The target was thioredoxin.

Target sequence: MAVAVTTDQTFENDTAKGVTLTDFWATWCGPCRMQSPVVEQLSQEMDNVTFNKMDVDQNPNTAQQFGIMSIPTLLVKKDGEVVDSIVGYHSKEQLQKILDQYL

Starting binder sequence: GDDDDDDVYEKYTYFYLFKLALRILKKKAKKGNKEARKLYRVLKRKADEVGDGDDEVSIYLIYKWFKKNYKEIRKTVKKILKQ

Structure prediction before any mutation:
Amino acid sequence: MAVAVTTDQTFENDTAKGVTLTDFWATWCGPCRMQSPVVEQLSQEMDNVTFNKMDVDQNPNTAQQFGIMSIPTLLVKKDGEVVDSIVGYHSKEQLQKILDQYL
Amino acid sequence: GDDDDDDVYEKYTYFYLFKLALRILKKKAKKGNKEARKLYRVLKRKADEVGDGDDEVSIYLIYKWFKKNYKEIRKTVKKILKQ
């Protein structure tokens, strides 16, 4: 499975059901470019999590609404409710362990 | 963690926060907040001086300036958000 693009307009619907992880990133952000391939690889290995990405320059409202104060941040929701906020770079194994807690 | 990792993230964090502050202040200024308008003009002037880019040079220049001024700007933005 691939990491889907979510936007200010679609975020609520894209993250309403099940366990979702949303990667808040920007093109100019060096650490975001390190995190992105890890999230993509994990999306191919975990069929029971929905993976999204959001460009915070093109979609500034959601990041502000959810108090994103640095990037990369991976926001985890379960059935529409925020259950975790993962700040900074994390390895595939670290992310898998974290996500397993919510499954 | 490694102490060097803090420096790797720091410029991108301050650049992100600068852009966030500009956006908040612009919204509040449009709604008539005079203090927000004054601070928005300060930040906007700095962005214009740097060239309003998101290349590494622009990121570094904004980071160095905003880091120096962060405590005062953060205090003012928090005050404005309570208004």
């Amino acid at each position: 499975m691939a990491v889907a693009v979510t936007t200010d307009q679609t975020f609520e619907n894209d993250t309403a059901k099940g366990v979702t992880l949303t990667d808040f990133w920007a093109t100019w952000c060096g650490p975001c470019r390190m995190q992105s391939p890890v999230v993509e690889q994990l999306s191919q290995e975990m069929d029971n999590v929905t993976f999204n990405k959001m460009d915070v320059d093109q979609n500034p409202n959601t990041a502000q609404q959810f108090g994103i104060m640095s990037i990369p941040t991976l926001l985890v929701k379960k059935d529409g409710e925020v259950v975790d906020s993962i700040v900074g770079y994390h390895s595939k194994e670290q992310l898998q362990k974290i996500l397993d807690q919510y499954l | 963690g490694d102490d060097d990792d803090d420096d790797v993230y720091e410029k991108y964090t301050y650049f992100y926060l600068f852009k966030l502050a500009l956006r908040i202040l612009k919204k509040k200024a449009k709604k008539g907040n005079k203090e927000a308008r004054k601070l928005y003009r300060v930040l906007k002037r700095k962005a214009d001086e740097v060239g309003d880019g998101d290349d590494e040079v622009s990121i570094y220049l904004i980071y160095k300036w905003f880091k120096k001024n962060y405590k005062e700007i953060r205090k003012t933005v928090k005050k404005i958000l309570k208004q």

Nothing here was measured experimentally; all structures and binding effects were computational predictions.

## Mutant 1: L20K

L20K left the binder's predicted hold on the target far looser than that of the parent, here the starting design. Leu20, in binder helix 1, had rested against target Gln64, whereas lysine only grazed target Gln64, Ile68 and Met69. A positive charge with no acidic partner among these neighbours may have been costly. The mutation was dropped.

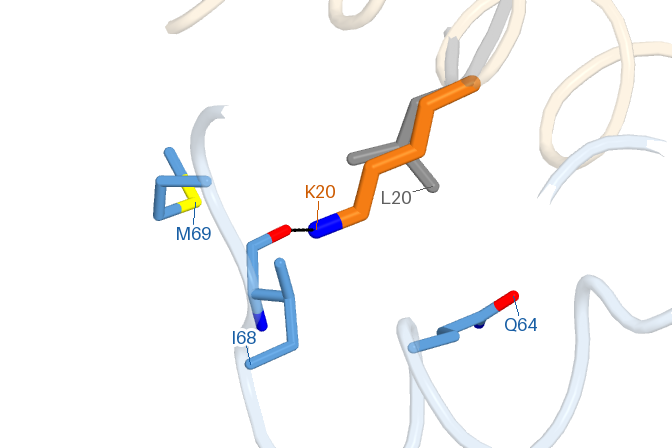
L20K beside target Gln64, Ile68 and Met69, with the old side chain in gray, the new one in orange and target residues in blue. In every panel, a dashed line is a polar contact in that particular model; the text follows the consensus of the predictions, so the two can differ.

## Mutant 2: L20Q

In predicted binding, the L20Q mutant was improved. Glutamine also gave up leucine's packing, making only light contact with target Ala63, Gln64 and Ile68, so the contacts did not explain the gain. A neutral amide may have suited this partly polar patch better than either leucine or a charged lysine. This mutant became the parent.

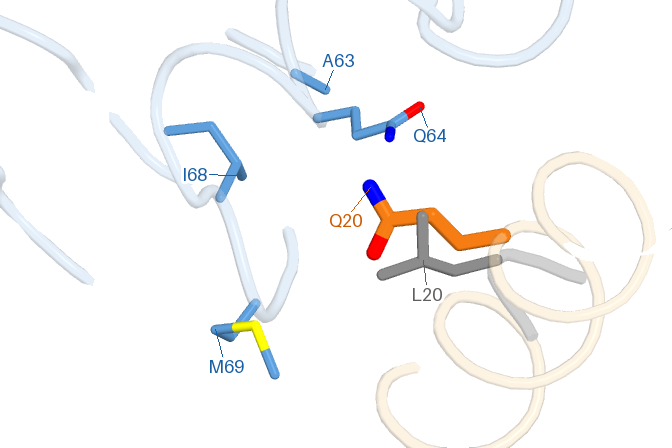
L20Q with target Ala63, Gln64, Ile68 and Met69.

## Mutant 3: Y12L, K19N and Y70I

Together, the Y12L, K19N and Y70I mutations sharply reduced predicted affinity for the target. In the parent, Tyr12 of helix 1 had covered target Trp28, Cys29, Gly30 and Pro31, and binder Lys19 had formed a salt bridge with target Asp57. Tyr70, in binder helix 3, had only brushed target Met69.

The mutant could not be placed reliably on the target, so its contacts were unknown. Losing a broad aromatic ring and a charge pair was a plausible cause, but no single mutation could be blamed. The parent was kept.

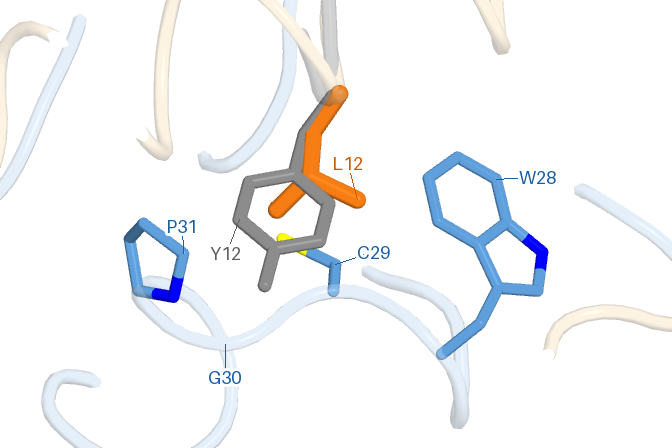
Y12L, with the mutant overlaid on the parent's pose, beside target Trp28, Cys29, Gly30 and Pro31.

## Mutant 4: Y16F and D54E

There was reason to expect that Y16F with D54E made binding stronger. Tyr16, in binder helix 1, had lain against target Val56, Ile68, Met69 and Ser70 and hydrogen-bonded to the Ile68 backbone. Phenylalanine lost that bond but kept the packing and extended it to target Trp28 and Ile71, suggesting that this largely nonpolar site did not need the hydroxyl.

In a binder loop, Glu54 behaved as Asp54 had, touching target Trp28 while sitting near the like charge of target Asp57. The contact changes pointed to position 16, although neither mutation was tested alone. Both were carried forward.

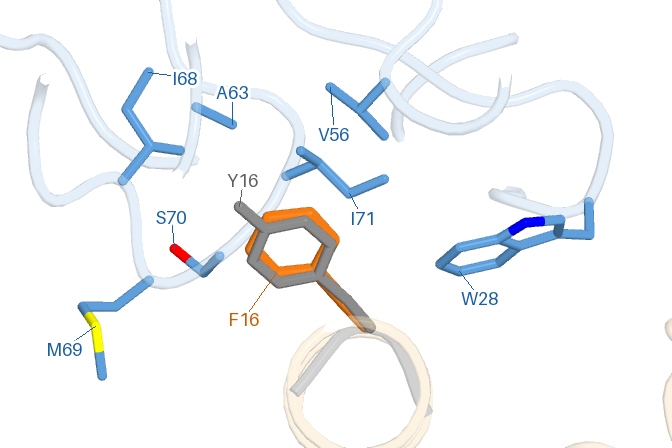
Y16F among target Trp28, Val56, Ala63, Ile68, Met69, Ser70 and Ile71.

## Mutant 5: V8I and V57E

V8I with V57E was expected to leave binding about as it was. Binder positions 8, in helix 1, and 57, in helix 3, made no lasting contact with the target before or after, which probably explained why extra bulk at one and a new charge at the other mattered little. Neither was kept.

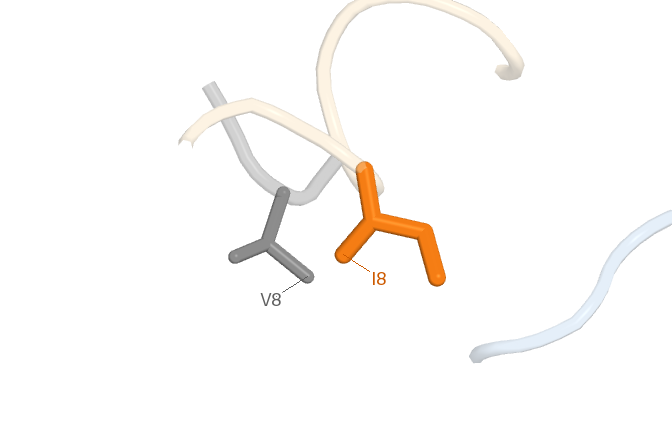
V8I, with no target residue near enough to draw.

## Mutant 6: K46E

For the K46E mutant, the computed affinity declined. Neither lysine nor glutamate at this position in binder helix 2 had a steady contact with the target, so the interface offered no direct explanation. Reversing the charge might have disturbed the binder's own fold or its longer-range attraction to the target. Lys46 was retained.

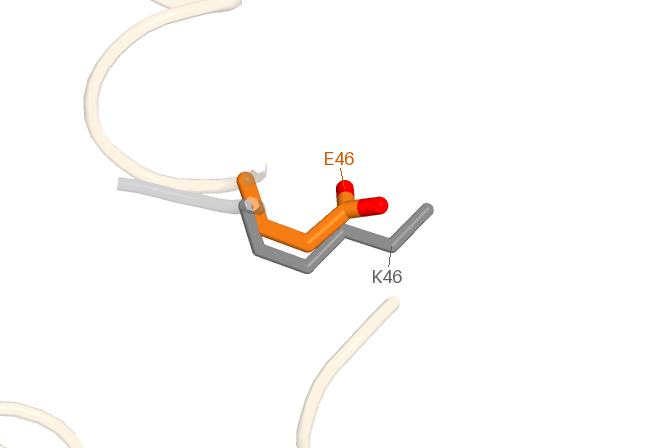
K46E, with no target residue within drawing range.

## Mutant 7: F16M

F16M left the modelled grip on the target much looser than the parent's. Methionine still reached target Trp28, Val56, Ile68, Ser70 and Ile71, but no longer Met69. Elsewhere, binder Tyr12 lost contact with target Gly30, while binder Tyr9 picked up target Pro72.

Tyrosine and phenylalanine had both offered a flat, rigid ring at position 16. A flexible side chain, though hydrophobic, probably filled the site less well and let the helix settle differently. Phe16 stayed.

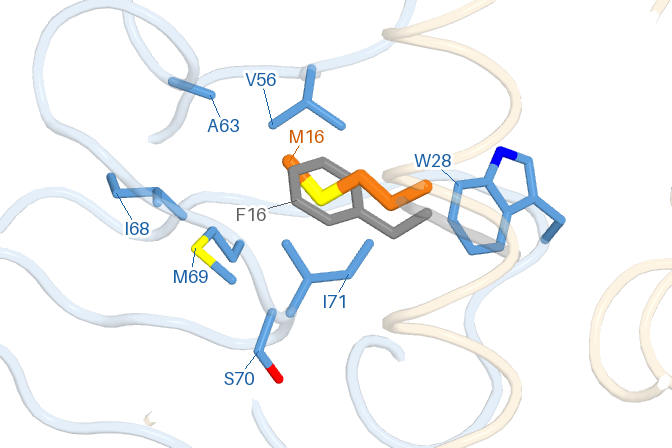
F16M among target Trp28, Val56, Ala63, Ile68, Met69, Ser70 and Ile71.

## Mutant 8: K79R

As far as predicted binding went, the K79R mutant was essentially unchanged. The mutation preserved a positive charge in binder helix 3, where neither side chain engaged the target consistently, so there was probably little to gain or lose. It was not carried forward.

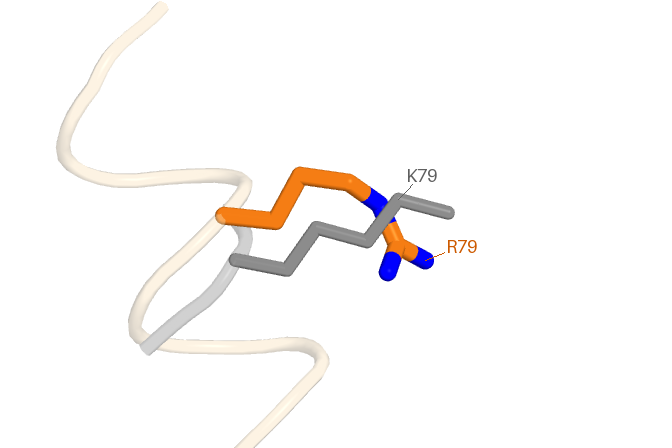
K79R, with no target residue close enough to show.

## Mutant 9: D5P

The D5P mutation was roughly neutral for computed affinity. Position 5, near the start of binder helix 1, had no stable target contact as either residue. Proline usually disrupts the middle of a helix but is often tolerated in the first turn, which may have applied here. The parent was kept.

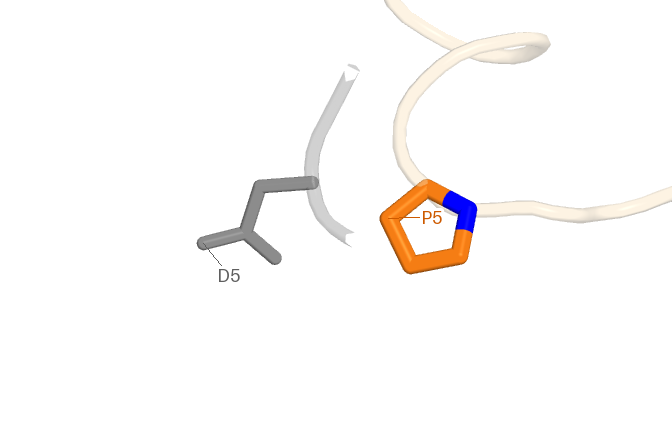
D5P, with no target residue near enough to appear.

## Mutant 10: I59Q

There was reason to expect that I59Q made binding far weaker. Ile59, in binder helix 3, had packed against target Trp28, and with glutamine there the model found no dependable binding arrangement. A polar amide was probably a poor replacement for a branched hydrocarbon against the indole ring, and it may also have unsettled the packing between the binder's helices. Ile59 was retained.

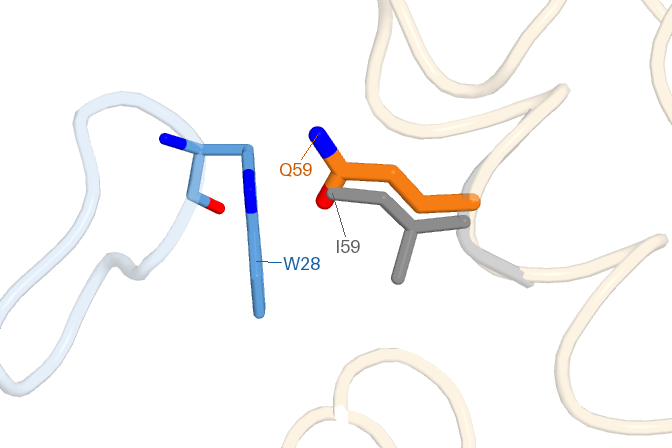
I59Q beside target Trp28.

## Mutant 11: K27S

K27S was expected to leave binding much the same. Lys27, in binder helix 1, had only skimmed target Asn61, and the shorter serine made no regular contact. That marginal interaction apparently contributed little in this parent. The mutation was not kept.

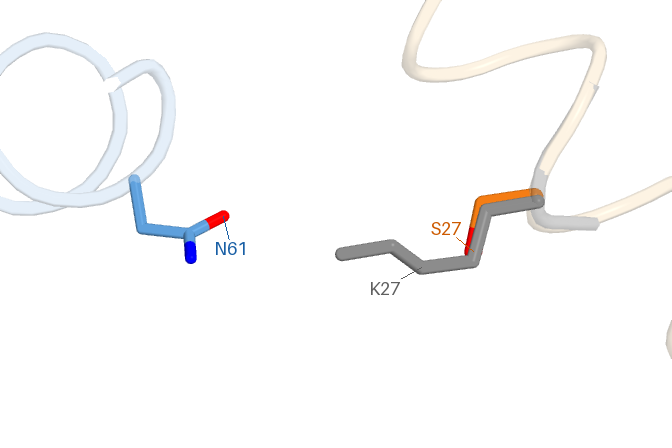
K27S near target Asn61.

## Mutant 12: I24Q and E54W

For the mutant carrying I24Q and E54W, predicted affinity fell steeply. Gln24, in binder helix 1, lay against target Gln64 as isoleucine had. Trp54 kept the binder loop in contact with target Trp28 and removed the like charge near target Asp57, but binder Tyr12 lost its contact with target Gly30.

The largely preserved contacts did not explain so large a drop. The bulky tryptophan may have shifted the binder, or position 24 may have needed a nonpolar side chain. Both mutations were dropped.

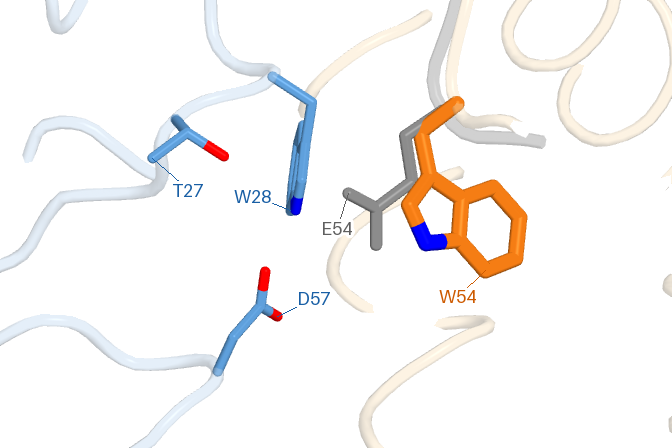
E54W with target Thr27, Trp28 and Asp57.

## Mutant 13: F15R and L17T

F15R with L17T left the binder's computed hold far looser than the parent's. In binder helix 1, Phe15 had leaned on target Trp28, and Leu17 on target Met69. Arginine still met the tryptophan, while threonine exchanged the packing for a hydrogen bond to the methionine's backbone.

The new bond seemingly could not make up for replacing two hydrophobic side chains that faced nonpolar partners, though each mutation's share was unknown. The parent was kept.

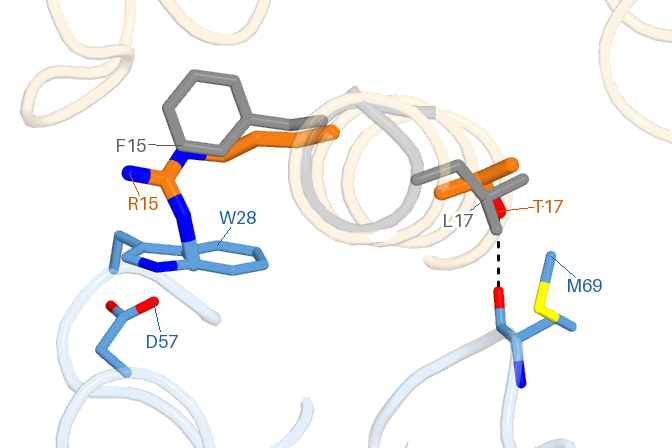
F15R and L17T with target Trp28, Asp57 and Met69.

## Mutant 14: Y9V and E54N

In modelled binding, the mutant with Y9V and E54N was impaired. Tyr9, in binder helix 1, had packed against target Pro31 and Tyr89, whereas the smaller valine scarcely reached Pro31. Binder Asn54 stayed against target Trp28 and brought no negative charge near target Asp57.

The lost packing at position 9 was a plausible cause, but it was not isolated. As in mutant 12, any benefit from relieving the apparent repulsion at position 54 did not show in the combined outcome. Neither mutation was kept.

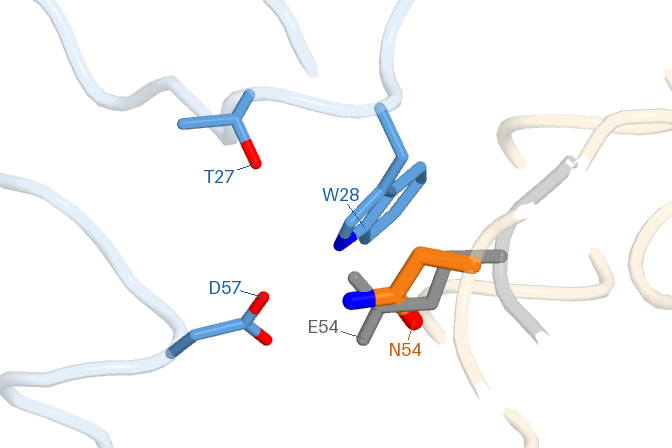
E54N with target Thr27, Trp28 and Asp57.

## Mutant 15: D3P, Y9Q and L22K

The D3P, Y9Q and L22K mutations together enhanced predicted affinity for the target. All three lay in binder helix 1, where positions 3 and 22 had no persistent target contact in either form. Gln9 gave up tyrosine's packing against target Pro31 and Tyr89 and instead hydrogen-bonded to target Ser70 and the backbone of target Ile71. Binder Thr13 also gained a hydrogen bond to target Ser70.

Unlike valine, glutamine had the reach and the polar groups to replace the lost packing with bonds to this target loop. That was the likeliest source of the gain, although indirect effects of the other two mutations could not be excluded. All three entered the parent.

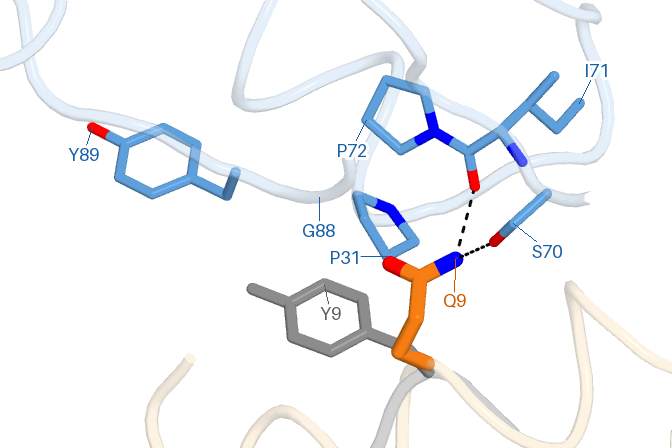
Y9Q with target Pro31, Ser70, Ile71, Pro72, Gly88 and Tyr89.

## Mutant 16: R23I

There was reason to expect that R23I made binding neither appreciably stronger nor weaker. Isoleucine, in binder helix 1, rested on target Pro60 as arginine had, suggesting that this contact did not need a charge. Binder Gln20 lost a hydrogen bond that it made in the parent to the backbone of target Ile68, with no evident net cost. Arg23 was retained.

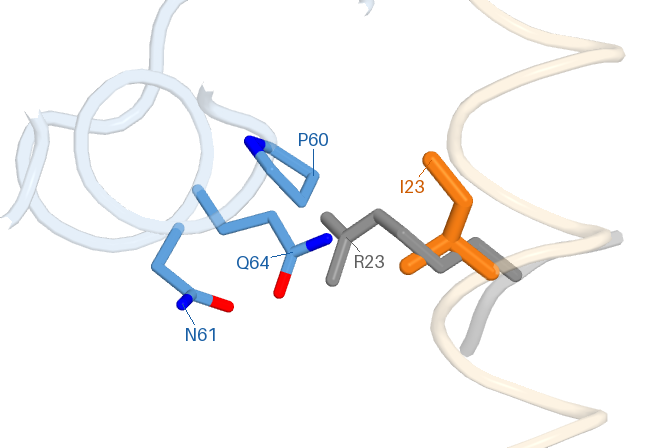
R23I with target Pro60, Asn61 and Gln64.

## The best design

Mutant 15 was the best overall and was predicted to bind far better than the starting design, with a confidently modelled interface. It carried D3P, Y9Q, Y16F, L20Q, L22K and D54E.

Final binder sequence: GDPDDDDVQEKYTYFFLFKQAKRILKKKAKKGNKEARKLYRVLKRKADEVGDGEDEVSIYLIYKWFKKNYKEIRKTVKKILKQ

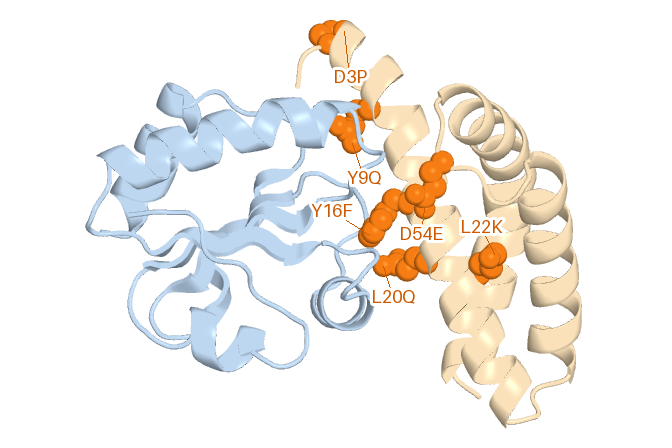
The whole final complex, with the target in pale blue, the binder in pale orange and side chains that differ from the start as orange spheres.

## What thioredoxin wanted from a binder

The predictions favored aromatic and nonpolar side chains around target Trp28, supplied by binder Tyr12, Phe15 and Ile59, with Tyr12 also covering target Cys29 to Pro31. They favored a ring at binder position 16, where phenylalanine met target Val56 and the loop from Ile68 to Ile71. Binder Leu17 and Ile24 added packing against target Met69 and Gln64, respectively. The evidence was most direct for positions 16 and 59, which were mutated alone.

Around that core, the predictions favored polar residues with specific partners. Binder Gln9 and Thr13 bonded to target Ser70, and binder Gln9 and Gln20 to the target backbone at Ile71 and Ile68, respectively. Binder Lys19 paired with target Asp57 and also lay against target Trp28. Binder Arg23 and Lys27 reached target Pro60 and Asn61 but had appeared replaceable when tested.

The single changes to avoid in the binder were lysine at 20, methionine at 16, glutamine at 59 and, despite its lack of target contact, glutamate at 46. Combinations that shortened Tyr12 and Lys19, made Phe15 and Leu17 polar, or replaced Glu54 alongside I24Q or Y9V were also disfavored. Overall, the predictions favored keeping the hydrophobic cover of target Trp28 intact while adding neutral hydrogen-bonding groups along the target's Ile68 to Ile71 loop.